# A helical minibinder against ribosomal RNA large subunit methyltransferase H

An arginine projects from a helix of ribosomal RNA large subunit methyltransferase H from Burkholderiales, one turn from a glutamate and amid aromatic and aliphatic side chains. This mixed surface was the target site for a 67-residue minibinder.

Target sequence: MKLWLLAVGQRMPRWVDEAYADYAKRLPPETPLLLKEIKAEARSSSISAEAVMEREAQRIEAAVPAGARLVTLDERGQRLTTAALAEALQHWRQEGRDVALVIGGADGLAPRLKQKADTLLRLSDLTLPHGLVRVLLAEQLYRAHSLLSGHPYHRA

Starting binder sequence: NAEKEKMRAVREHLREMMSENLEDYLETYRSLKESGASEEAIKFEEDDIALFLKLMKKFEEEFDENQ

The two are predicted to dock like this:
Amino acid sequence: MKLWLLAVGQRMPRWVDEAYADYAKRLPPETPLLLKEIKAEARSSSISAEAVMEREAQRIEAAVPAGARLVTLDERGQRLTTAALAEALQHWRQEGRDVALVIGGADGLAPRLKQKADTLLRLSDLTLPHGLVRVLLAEQLYRAHSLLSGHPYHRA
Amino acid sequence: NAEKEKMRAVREHLREMMSENLEDYLETYRSLKESGASEEAIKFEEDDIALFLKLMKKFEEEFDENQ
Repeated sequence: MKLWLLAVGQRMPRWVDEAYADYAKRLPPETPLLLKEIKAEARSSSISAEAVMEREAQRIEAAVPAGARLVTLDERGQRLTTAALAEALQHWRQEGRDVALVIGGADGLAPRLKQKADTLLRLSDLTLPHGLVRVLLAEQLYRAHSLLSGHPYHRA
Repeated sequence: NAEKEKMRAVREHLREMMSENLEDYLETYRSLKESGASEEAIKFEEDDIALFLKLMKKFEEEFDENQ
């Protein structure tokens, strides 16, 4: 199965791309972490945040692989510990469906997309710059994998 | 001035988050040593800690530089 990271935003700083890659390349070949950058909607005074989010949601939906489990990240969602993420990762591997993890743009995710999601996760109590969210998520996914493969005790 | 306070708050929060994550790494490391885990498992955790410290250093360098 594949982990698809669908992240709104392109042209991240080099250090962000490098940090992301450092973690993504360490995921095992049977569960690769694959990035799809989603074009951000151009912001203007004539377009509401809700319209921006909905246009971005349409682009995200077009990028979601068929049959994939949908997981959204929201700064106000349920806090997920590394241990809980490891359990989720193990479940996803056993299920065999691809997983699409979605990071919204600056305004967040359209409510319609959150309602469709199987899971709503929170990485932080505060809104983080969305480019950093992809790095932190990659780090946490690698950490979850590392705990599953290197620490059998955590599984028990 | 409000923008600078917001960026300072975000930076402090992110530093706190990463420090908490580092403590989780260190706690796992101590647990592995106390339980008599294999040298391979301990080395694996040491390498993961080193990788995370590299990320923390990069954040400190780049976030401050790009203020």

All structures and outcomes described here were computed, and none was confirmed by experiment.

In the starting model, target R143 formed salt bridges with binder E45 and D48 and a hydrogen bond with binder T28. Binder Y25 lay against the same arginine while hydrogen bonding to target E139. Elsewhere, the binder's first helix met target L126 and L128, and its second ran past target Y23 and W15. Each trial modified the current lead, initially the starting design, and was judged against it.

## The charged centre and its neighbours

Trial 1 combined Y25F and E45L, and by the model's reckoning the variant was a far weaker binder than the current lead. Phenylalanine still rested on target R143 but lacked the hydroxyl that had bonded to target E139. Leucine gave up the glutamate's salt bridge to R143 and its hydrogen bond to target H151. Binder T28 and D48 also lost their polar links to R143, suggesting an interdependent network.

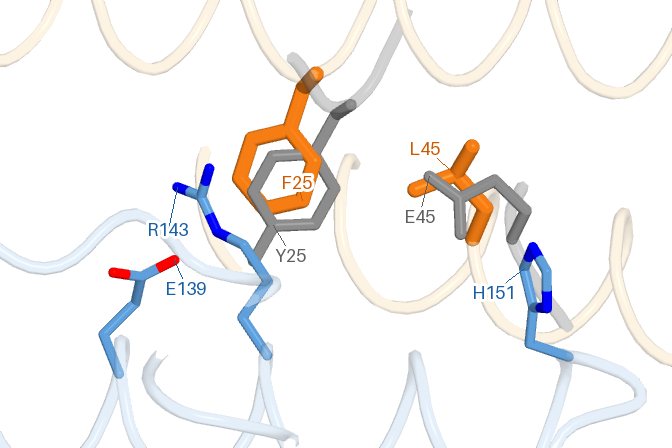
Binder substitutions Y25F and E45L beside target E139, R143 and H151, with old side chains in gray, new ones in orange and target residues in blue. Each close-up shows one of several predicted models, with close polar atoms joined by dashes; the text follows the consensus of the predictions, so the two can differ.

Trial 2 placed E20D and Y25L in the first helix, and the model indicated a greatly weakened interface. Binder E20 had only grazed target R79, whereas Y25 had engaged target E139 and R143. Leucine offers neither a ring nor a hydroxyl, a plausible cause, but the variant could not be placed reliably enough to examine its contacts.

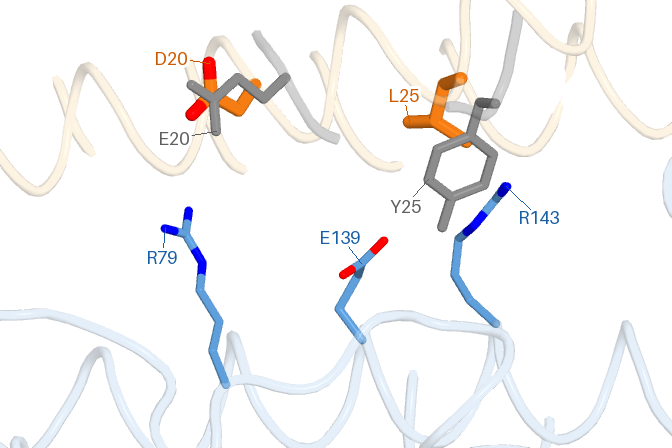
Binder substitutions Y25L and E20D with target R79, E139 and R143.

For L32N and F52L, in trial 3, the prediction was essentially unaltered binding. Binder position 32 stayed at the fringe near target H151, while leucine at 52, in the second helix, lay against target E139 as phenylalanine had. Binder N21 gained hydrogen bonds to target E139 and Q140 without evident benefit, and neither substitution was kept.

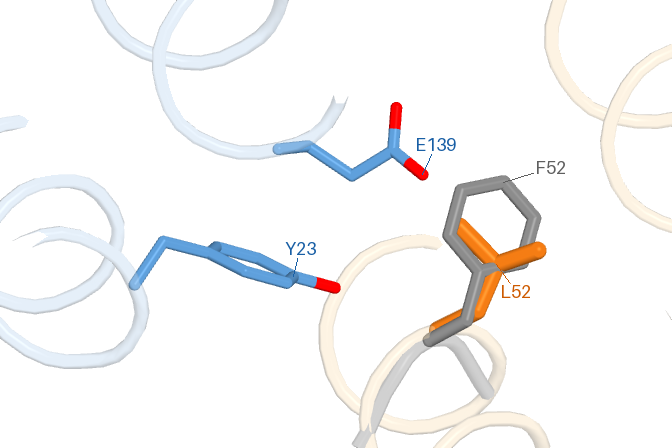
Binder substitution F52L near target Y23 and E139.

The trial 4 binder, with L14E and E45K, was expected to bind far less avidly than the current lead. No dependable arrangement of the complex emerged, so the explanation rests on the earlier contacts. Glutamate put a charge where binder L14 had met the nonpolar target L128, and lysine reversed the charge facing target R143. Either could have been costly.

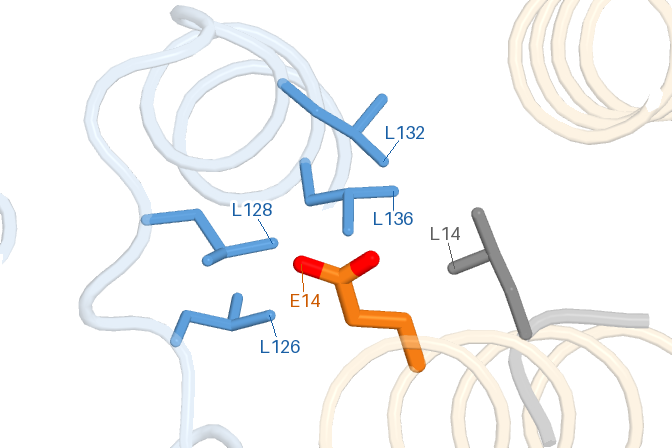
Binder substitution L14E among target L126, L128, L132 and L136.

Trial 5 introduced F44Y and E45Y into the second helix, giving what the model judged a weaker binder. Position 44 remained in marginal contact with target Y142. Tyrosine at 45 merely brushed target R143, without the former salt bridge or the hydrogen bond to target H151. Binder D48 switched its salt bridge from R143 to target R26, which apparently did not compensate.

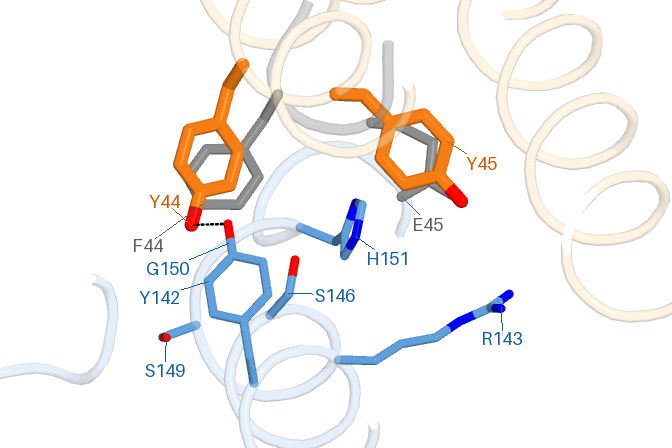
Binder substitutions F44Y and E45Y with target Y142, R143, S146 and H151.

## The helical faces around the centre

Trial 6 paired Y25E with L51F, which according to the model severely weakened the interface. Glutamate at 25 would bring a negative charge toward target E139, where tyrosine had made a hydrogen bond. Phenylalanine would add bulk where binder L51 had fitted against target Y23 and R26. Both explanations are conjecture, since the variant's position on the target was uncertain.

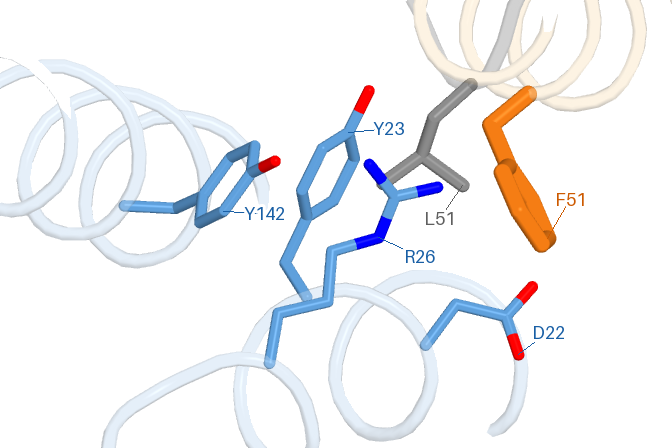
Binder substitution L51F beside target D22, Y23, R26 and Y142.

With K6R and T28V, trial 7 returned a prediction of roughly unchanged binding. Binder position 6 had no lasting target contact in either form. Valine, similar to threonine in shape but without its hydroxyl, stayed against target H151 and lost the hydrogen bond to target R143. That bond appeared dispensable, although a new backbone hydrogen bond between binder L51 and target Y23 may have offset it. The starting design remained the current lead.

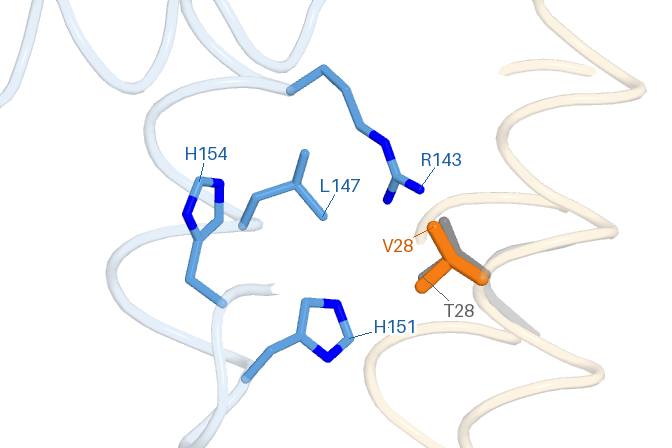
Binder substitution T28V with target R143, L147 and H151.

In trial 8, the binder carrying V10A and L55Y was predicted to hold the target less avidly. Alanine lost the valine's faint contacts with target T127 and P129. Binder L55 had nestled against target Y23, V135 and E139, whereas tyrosine lay against target A19, D22 and Y23 and hydrogen bonded to D22. The binder shifted, and its D48 lost a hydrogen bond to target S146, perhaps because the ring was too large for the leucine's place.

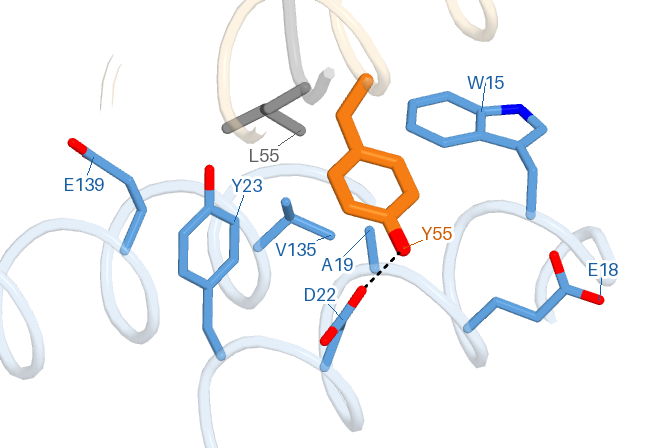
Binder substitution L55Y among target A19, D22, Y23, V135 and E139.

Trial 9 brought together M17L and E45W, and the model rated the variant a much weaker binder. Leucine at 17 kept contact with target L128 but not S124. Tryptophan lay across target R143 and S146 but could not replace the glutamate's charge. Binder T28 and D48 lost their polar links to R143, and binder K54 its salt bridge to target D22. New hydrogen bonds from binder N21 seemingly did not make up the difference.

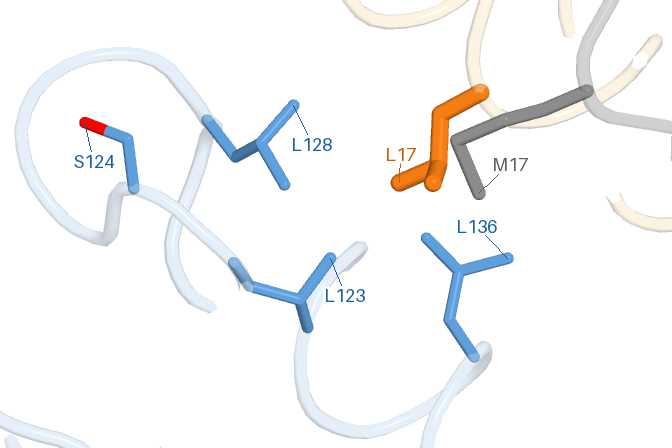
Binder substitution M17L near target S124, L128 and L136.

Trial 10 tested D24I and T28I, which the model said left the interface about as strong as before. Binder position 24 lost its slight contact with target R143, and isoleucine at 28 rested on target L147 instead of engaging R143 and H151. Binder F44 also gained contact with target P152. The threonine's hydrogen bond again seemed replaceable, but the substitutions were not carried forward.

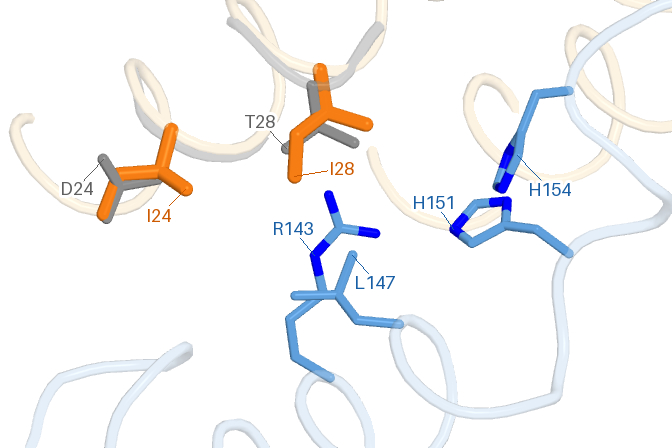
Binder substitutions T28I and D24I with target R143, L147 and H151.

## The second helix and the nonpolar flank

The binder of trial 11, bearing S31E and F52Y, was expected to bind more avidly than the current lead. Position 31 made no persistent target contact before or after, and tyrosine at 52 lay against target E139 just as phenylalanine had, so the direct contacts did not explain the gain. Elsewhere, binder N21 hydrogen bonded to target E139 and Q140, and binder L32 settled against target Y153. This variant, with both substitutions, became the current lead.

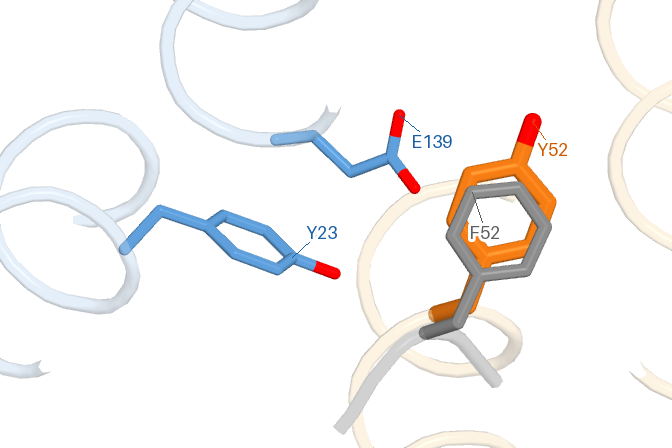
Binder substitution F52Y near target Y23 and E139.

Trial 12 coupled the reversion Y52F with L55M, and in the model's estimation this was a weaker binder. Position 52 still met target E139, and methionine met target V135 as leucine had, but binder N21 lost its hydrogen bonds to target E139 and Q140. The result was consistent with a preference for tyrosine at 52, although the more flexible methionine could equally have been responsible.

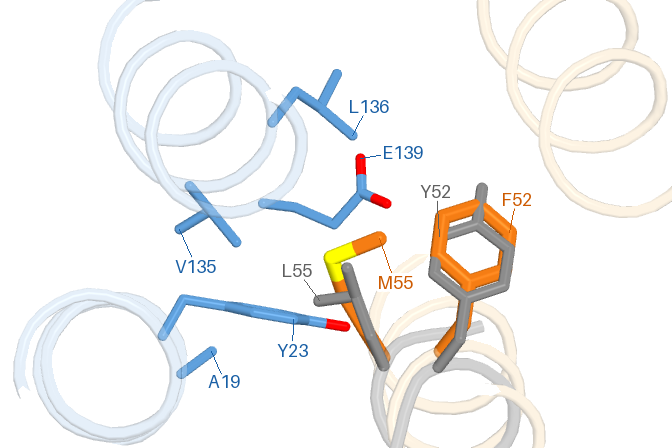
Binder substitutions L55M and Y52F with target Y23, V135 and E139.

Trial 13 made F59V and E60D near the end of the second helix, and the model reported a strengthened interface. Phenylalanine had only skimmed target W15, whereas the smaller valine fitted against target L132. Position 60 remained without steady contact. Binder V10, M18 and L55 gained packing on target L126, L136 and E139, respectively. Closer packing may therefore have outweighed the loss of binder N21's hydrogen bonds and of the salt bridge from binder K54 to target D22. Both substitutions joined the current lead.

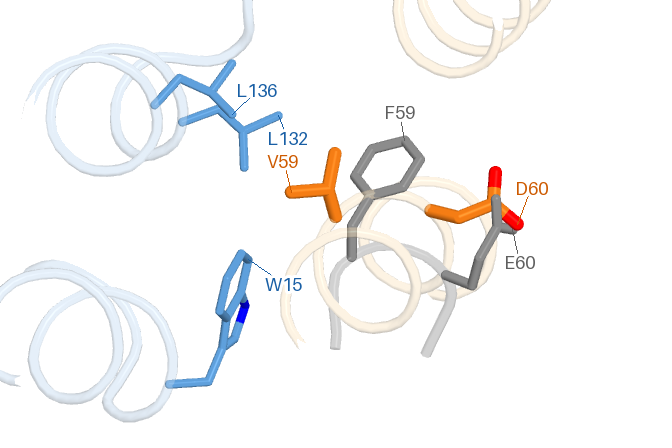
Binder substitutions F59V and E60D with target W15, L132 and L136.

## The polar contacts along the arginine's helix

For Y25R and D48N, in trial 14, the computed result was severely impaired binding. Asparagine preserved the aspartate's hydrogen bond and packing with target Y142. Arginine at 25 formed a salt bridge with target E139 but brought its positive charge close to target R143, and repulsion may have outweighed the new pairing. Binder M18 and F63 also lost their packing on the nonpolar flank.

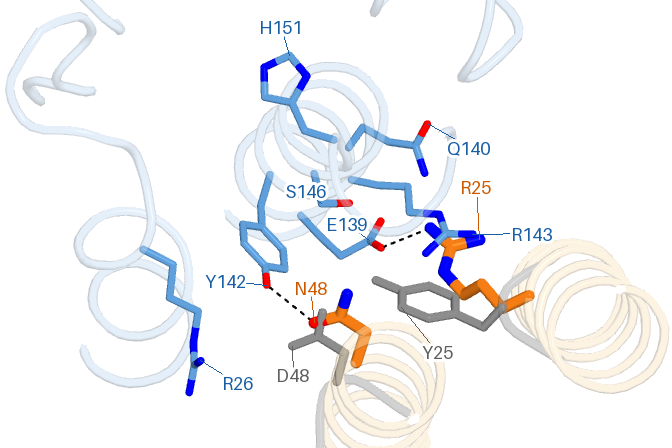
Binder substitutions D48N and Y25R beside target E139, Y142 and R143.

With E45G and D48L, the trial 15 binder was predicted to bind much less avidly. Glycine, which also tends to destabilize helices, removed the salt bridge to target R143 and the hydrogen bond to target H151. Leucine lay against target Y142 and S146 but could not keep the hydrogen bond to Y142. Farther away, binder E20 lost a salt bridge to target R79. Nonpolar contact again seemed a poor exchange for acidic groups here.

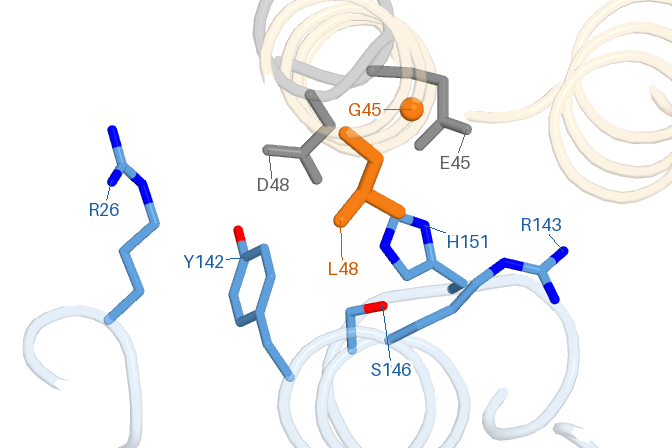
Binder substitutions D48L and E45G with target Y142, R143, S146 and H151.

Trial 16 combined M7N and Y25F, yielding by the model's account a far weaker binder. Asparagine lost only a glancing contact with target P129. Phenylalanine again stayed against target R143 without the hydrogen bond to target E139, and binder V10 and F63 lost their packing. The missing hydroxyl was the likelier cause, though no variant tested it alone.

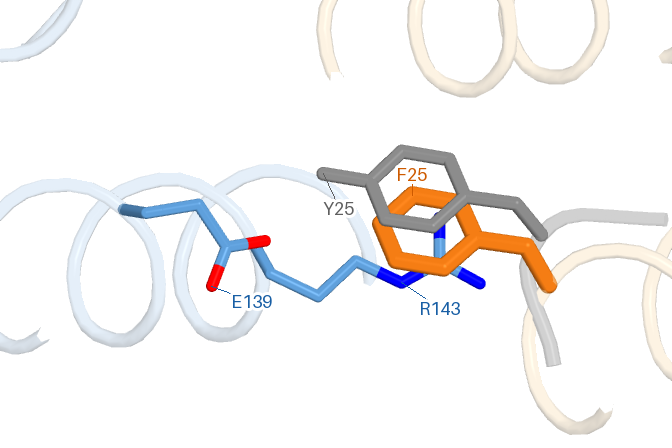
Binder substitution Y25F beside target E139 and R143.

## The interface as a whole

The best design overall came from trial 13 and carried S31E, F52Y, F59V and E60D. Its interface was modelled with confidence, and it was predicted to bind better than the starting design.

Final binder sequence: NAEKEKMRAVREHLREMMSENLEDYLETYRELKESGASEEAIKFEEDDIALYLKLMKKVDEEFDENQ

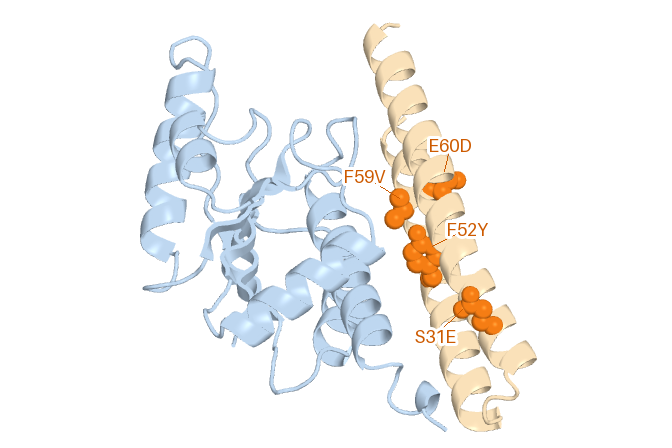
The final complex, with the target in pale blue, the binder in pale orange and side chains that differ from the start as orange spheres.

The predictions favored a binder that meets the charged centre with tyrosine at 25, its ring against target R143 and its hydroxyl bonded to target E139, and with glutamate at 45, linked to target R143 and H151. Every variant that replaced either residue fared worse, although each carried a second substitution. Aspartate at binder position 48 supplied a hydrogen bond to target Y142, but its separate importance remained unresolved. Position 28 tolerated branched nonpolar side chains.

Around this centre, the predictions favored aliphatic residues of modest size: binder L14 against target L128, binder L51 and L55 against target Y23, and binder V59 against target L132. Tyrosine at 52, like valine at 59, arrived as half of a beneficial pair. The changes to avoid, on this computed evidence, were a charge at 14 or 25, loss of the hydroxyl at 25 or the acid at 45, and bulky rings at 51 or 55.